The starting design was an 83-residue helical minibinder, modelled with its fourth helix lying across strands and loops of the PRC barrel domain of ribosome maturation factor RimM from Streptomyces avermitilis.

Target sequence: PDEYYDHQLMDLDVVTKDGTEVGRITEISHLPSQDLFVVERSDGSEVYIPFVEEIVVEIDLEEQRAVIDPPPGL

Starting binder sequence: SWSEEEFERRKREALEELERTRGTPDGTAVAIRITSEFIENFPDALSPEELRAFRENSDDWDDYWLIAFFLYLTRKIERAMAR

Predicted complex (target, then binder):
């Protein structure tokens, strides 16, 4: 992503638009097709979130939060 | 199932195709086919819950999410190979 450095995105709290807590960013994966957040849930499991406008709808560095709009089934 | 060498080659080819088709009308169908091929060759890489989520919902996922799921799958395969 051309707007943010990795260190700005590390450790952000990830919530859905509805306010549901998802987890915290623990890794940024930089892949040819897209960048991904690796998000660790409270139970230790992981979820990969595409860092694209359709899914990551807001990054708030002041509040240390990323807001996502995930697809159904998750 | 594929050897580690075959997996790496097919993963590279898959990522190239996914990038080429992302955002096109065919992109989601391509992503579903590629993901299914990898699942077929590594049937134990995903948990039953993860496999069900893909099978029941992938037709409703956009190509960005499908590509993320594919990459997650490849990480699981790599971890299993590394044991």
């Amino acid at each position: 992503p051309d707007e943010y450095y990795d260190h700005q995105l590390m450790d952000l709290d990830v919530v859905t638009k509805d306010g549901t807590e998802v987890g915290r960013i623990t890794e940024i994966s930089h892949l040819p097709s897209q960048d991904l957040f690796v998000v660790e849930r409270s139970d230790g499991s992981e979820v990969y979130i595409p860092f694209v406008e359709e899914i990551v709808v807001e990054i708030d560095l002041e509040e240390q939060r990323a807001v996502i709009d995930p697809p159904p089934g998750l | 199932s594929w050897s580690e060498e075959e997996f790496e080659r097919r993963k590279r080819e898959a990522l190239e195709e996914l990038e080429r088709t992302r955002g096109t009308p065919d992109g989601t169908a391509v992503a579903i086919r590629i993901t299914s091929e990898f699942i077929e060759n590594f049937p134990d890489a995903l948990s039953p819950e993860e496999l069900r989520a893909f099978r029941e919902n992938s037709d409703d996922w956009d190509d960005y999410w499908l590509i993320a799921f594919f990459l997650y799958l490849t990480r699981k395969i790599e971890r299993a190979m590394a044991r």

All structures and effects on binding were computed with a model, and none was measured.

On binder helix 4, Y64, W65, A68, L71 and Y72 covered a largely hydrophobic target surface around L36, Y48 and P50, while R75 and R79 formed salt bridges with target E27 and E46. Binder N57 and W61 met the target loop spanning P71 to G73, and binder E19 and R22 reached target S33. This design was the initial baseline.

The first candidate carried Y64->S in helix 4, where the tyrosine had rested on target P50 and V52 and hydrogen-bonded through its backbone to Q34. This binder was predicted to bind far more strongly and became the baseline. Serine kept the backbone bond and the P50 contact. Binder R22, D60 and W65 gained contacts with target Q34, P72 and P70, respectively, although binder R75 no longer lay against target Y48. Removing the bulky ring may have let the helix settle more closely.

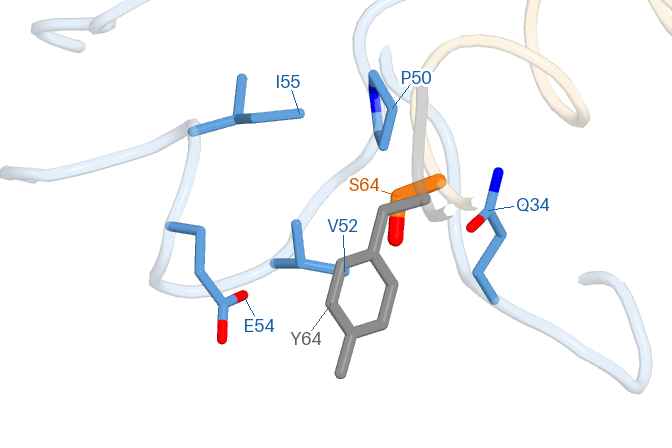
Y64->S near target Q34, P50 and V52, with the old side chain in gray, the new one in orange and target residues in blue. Throughout, dashed lines are the polar contacts of just the one model drawn; the text follows the consensus of the predictions, so the two can differ.

Y72->V replaced a helix 4 tyrosine that lay against target E46 and Y48. The variant was expected to bind much worse than the baseline. It could not be placed reliably, perhaps because valine is too short to cover the same surface and is less suited to a helix.

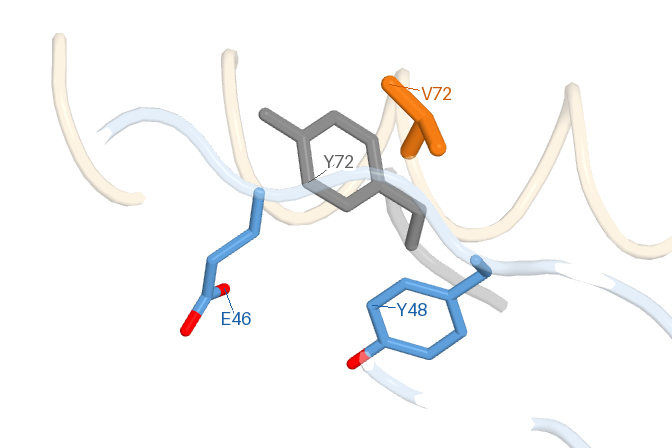
Y72->V beside target E46 and Y48.

S64->T added a methyl group to the serine that met target Q34 and P50. Given this substitution, the model expected sharply diminished binding. No dependable binding arrangement emerged. Threonine retains a hydroxyl, so its branching next to the backbone was the likelier problem.

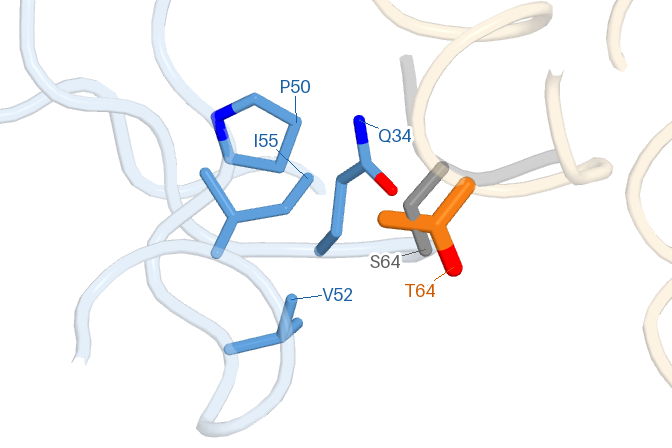
S64->T with target Q34, P50 and V52.

S64->L put a larger, nonpolar side chain at the same site by target Q34 and P50. Predicted binding was far weaker than the baseline's. The binder's position was uncertain, and crowding may have outweighed any hydrophobic contact that leucine offered.

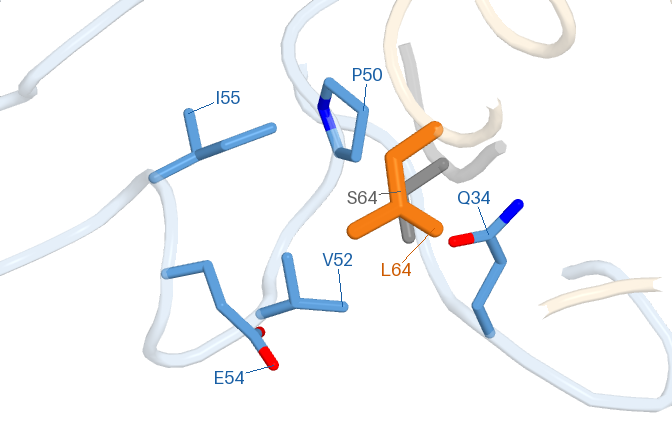
S64->L facing target Q34, P50, V52 and I55.

In helix 3, N57->M replaced an asparagine that touched target P72 and G73 in the baseline. This variant bound much worse in the model. Its placement was unresolved, but a long, nonpolar side chain may be a poor match for the backbone of this target loop.

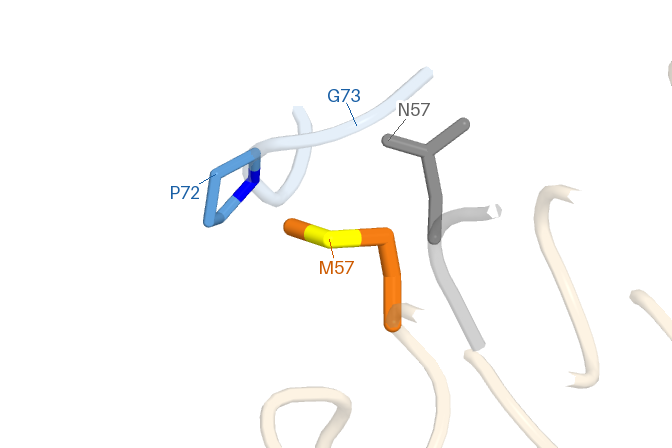
N57->M next to target P72 and G73.

R75->Y exchanged the helix 4 arginine paired with target E27 for an aromatic residue. The model anticipated a large loss of binding. It found no convincing complex, plausibly because neutral tyrosine cannot form the salt bridge.

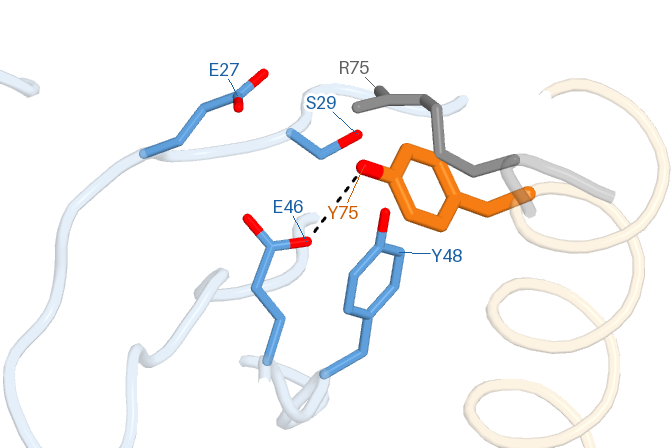
R75->Y with target E27, E46 and Y48.

N57->S shortened the helix 3 side chain resting on target P72 and G73. This candidate was computed to bind far more weakly than the baseline. Serine only grazed those residues, and new contacts from binder A68 and R75 to target Y48 did not compensate. Together with the methionine result, this suggested that asparagine had a suitable combination of reach and polarity.

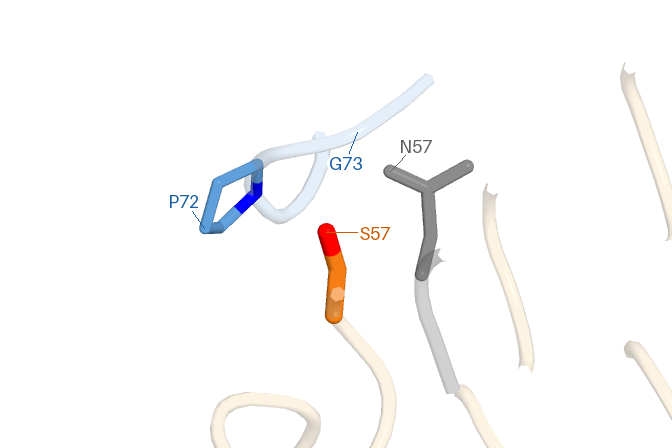
N57->S beside target P72 and G73.

A68->Y enlarged the helix 4 residue sitting on target P50. The variant's predicted binding was much worse. The model could not seat it with confidence, probably because a ring needs more room than the middle of this interface allowed.

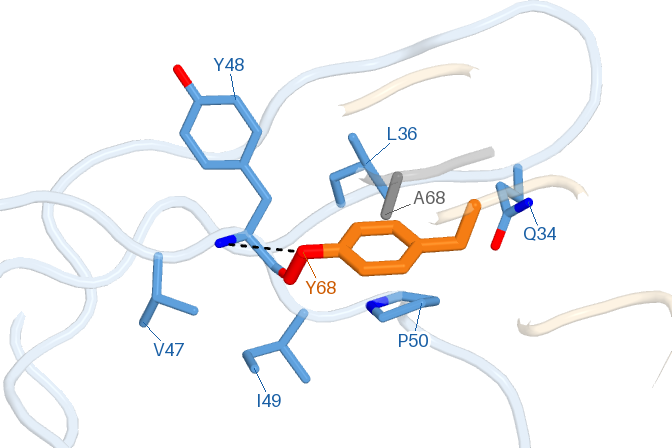
A68->Y among target L36, Y48 and P50.

S64->M introduced a long, flexible side chain where serine met target Q34 and P50. With this substitution, expected binding fell steeply, and no reliable placement was found. Threonine, leucine, methionine and tyrosine had all fared far worse than serine, consistent with limited space. Size alone did not explain why the original tyrosine had still allowed a defined interface.

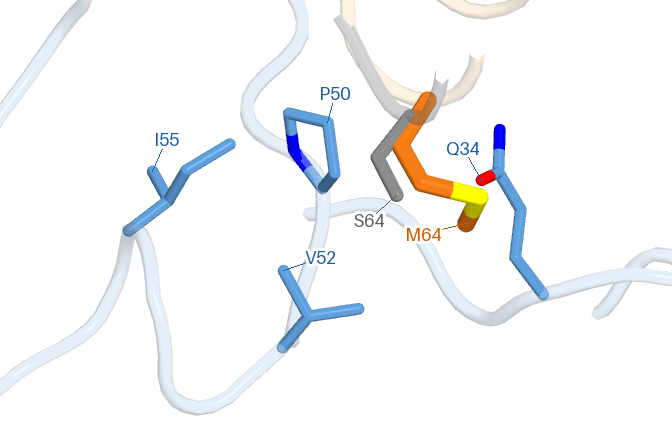
S64->M near target Q34, P50 and V52.

R75->K kept the positive charge of the helix 4 residue that bridged to target E27. This binder was predicted to bind far more weakly than the baseline. Lysine lay against target Y48 without forming the salt bridge, and binder W65 lost its contact with target P70. Since tyrosine had also fared poorly, the site seemed to need arginine's reach and broad charged group.

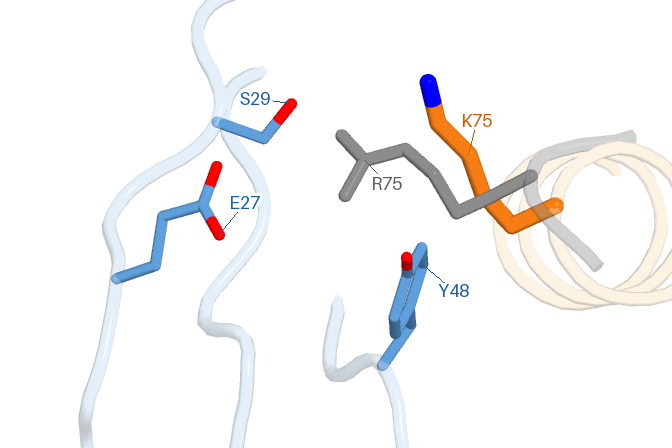
R75->K with target E27, S29 and Y48.

D60->E lengthened an acidic helix 3 residue that touched target P72. The variant bound better in the model and became the baseline, carrying Y64->S/D60->E. Glutamate stayed on P72, while binder S64 gained a contact with target V52 and binder N57 lost one with target G73. The extra methylene may have allowed a more comfortable fit, though the contacts gave no clear explanation.

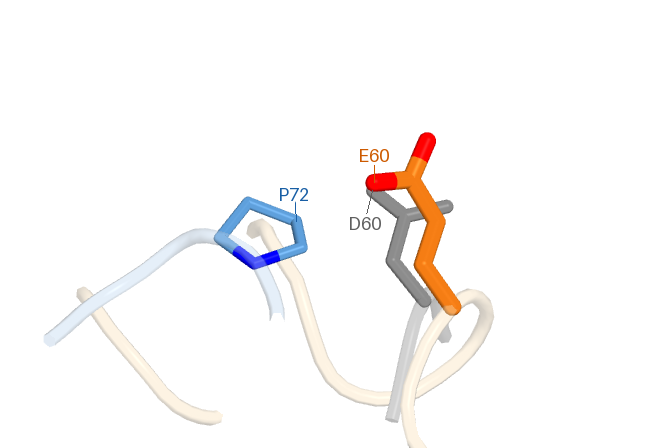
D60->E beside target P72.

A68->Y was then evaluated on this baseline, again replacing the alanine on target P50. The model expected greatly diminished binding. The complex was again poorly defined, suggesting that the change in helix 3 had made no room for a ring here.

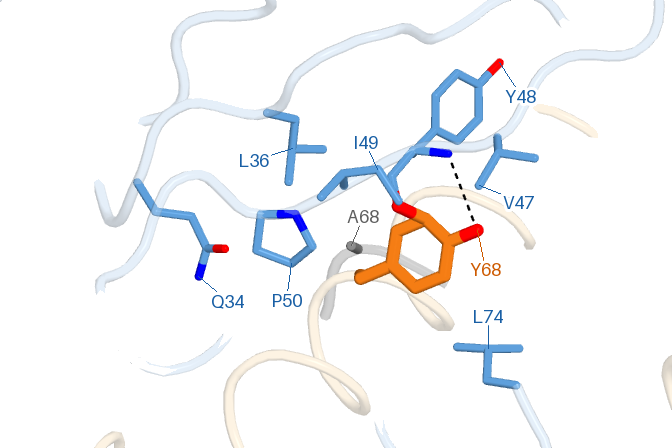
A68->Y in the E60 background, with target L36, Y48, P50 and L74.

L71->V trimmed a helix 4 leucine that contacted target L31, L36 and Y48. This candidate was predicted to bind more strongly, and the substitution joined the baseline. Valine kept the same partners. Binder E19 gained a hydrogen bond to target S33 and binder A68 reached target L36, while binder I67 left target Q34. A shorter hydrophobic side chain may have let neighbouring residues approach while still covering the patch.

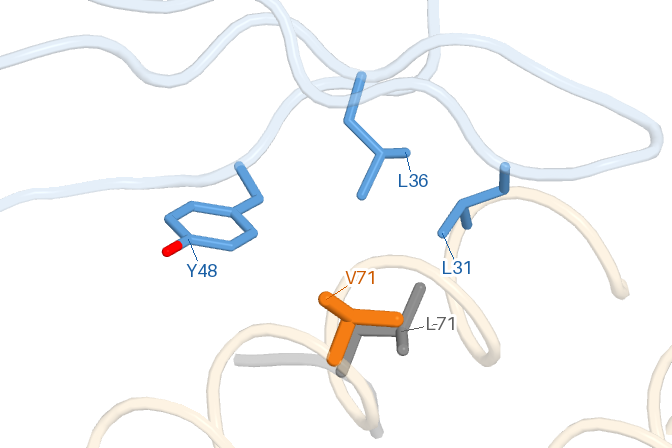
L71->V against target L31, L36 and Y48.

W61->D altered the loop before helix 4, where tryptophan lay on target P71 and hydrogen-bonded to the backbone of P72. The variant was expected to bind much worse than the baseline. Its contacts could not be assigned, but aspartate offers neither a broad ring nor a side-chain hydrogen-bond donor, which probably mattered.

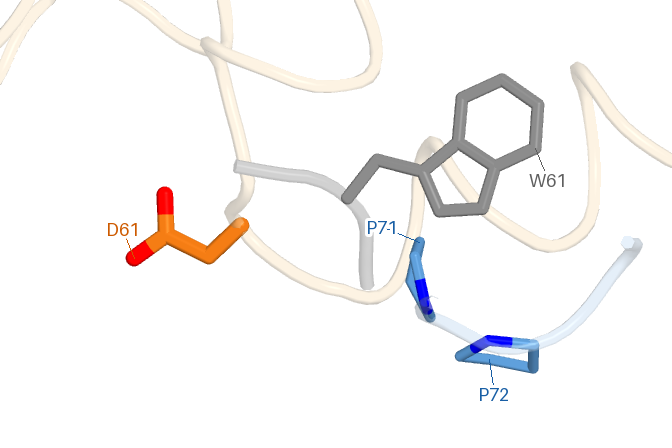
W61->D superimposed on the baseline's pose, with target P71 and P72.

W61->L replaced the same tryptophan at target P71 and P72 with a smaller hydrophobic residue. Given leucine, modelled binding was heavily reduced, and the binder had no well-defined position. Hydrophobicity alone appeared insufficient. Both substitutions pointed to the indole, which can stack on proline and donate a hydrogen bond.

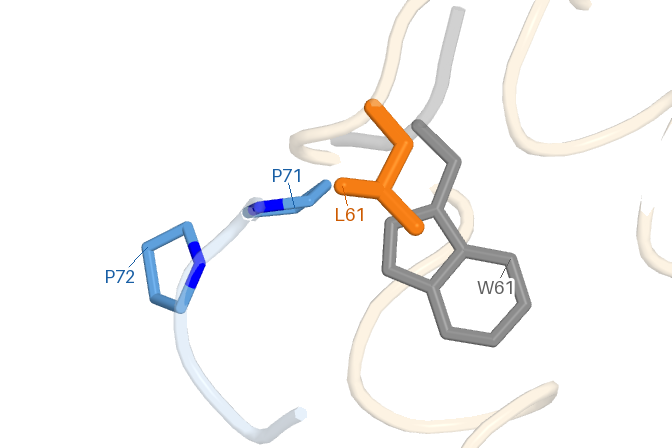
W61->L next to target P71 and P72.

E13->K reversed the charge of a helix 1 residue with no consistent target contact. This binder was predicted to bind about as strongly as the baseline, which was retained. Lysine also made no lasting contact, so the position was probably too remote to matter.

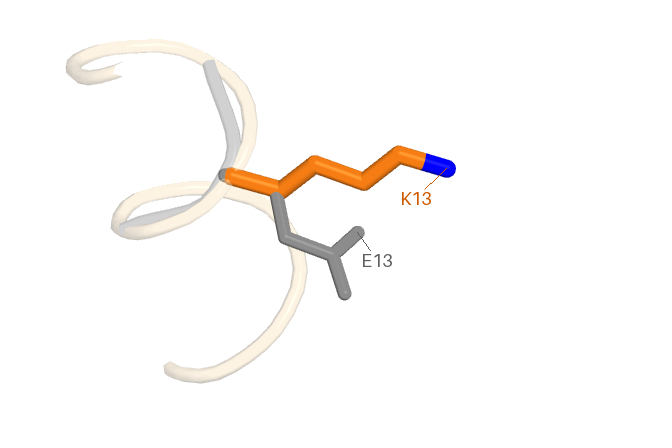
E13->K, with no target residue near enough to be shown.

The best design overall was Y64->S/D60->E/L71->V. It had a confidently modelled interface and was predicted to bind far better than the starting design.

Final binder sequence: SWSEEEFERRKREALEELERTRGTPDGTAVAIRITSEFIENFPDALSPEELRAFRENSDEWDDSWLIAFFVYLTRKIERAMAR

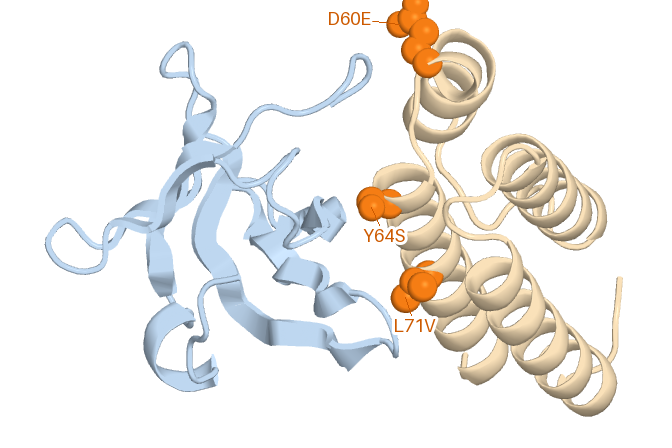
The final complex, with the target in pale blue, the binder in pale orange and the side chains changed from the start as orange spheres.

The predictions favored a helix with compact residues against the target's hydrophobic surface: serine at binder position 64 by target Q34 and P50, alanine at 68 on P50, and valine at 71 against L31, L36 and Y48. Around these, they favored aromatic binder residues, with W61 on target P71 and P72 and Y72 on target E46 and Y48. At the edges, they preferred arginine at 75 for target E27, and asparagine at 57 and glutamate at 60 beside target P72. Binder W65 made broad hydrophobic contact, R79 paired with target E46, and E19 and R22 hydrogen-bonded to target S33 and Q34, but none of these was varied. The predictions argued against enlarging positions 64 or 68, removing the rings at 61 or 72, and replacing N57 or R75, even with a residue as similar as lysine is to arginine.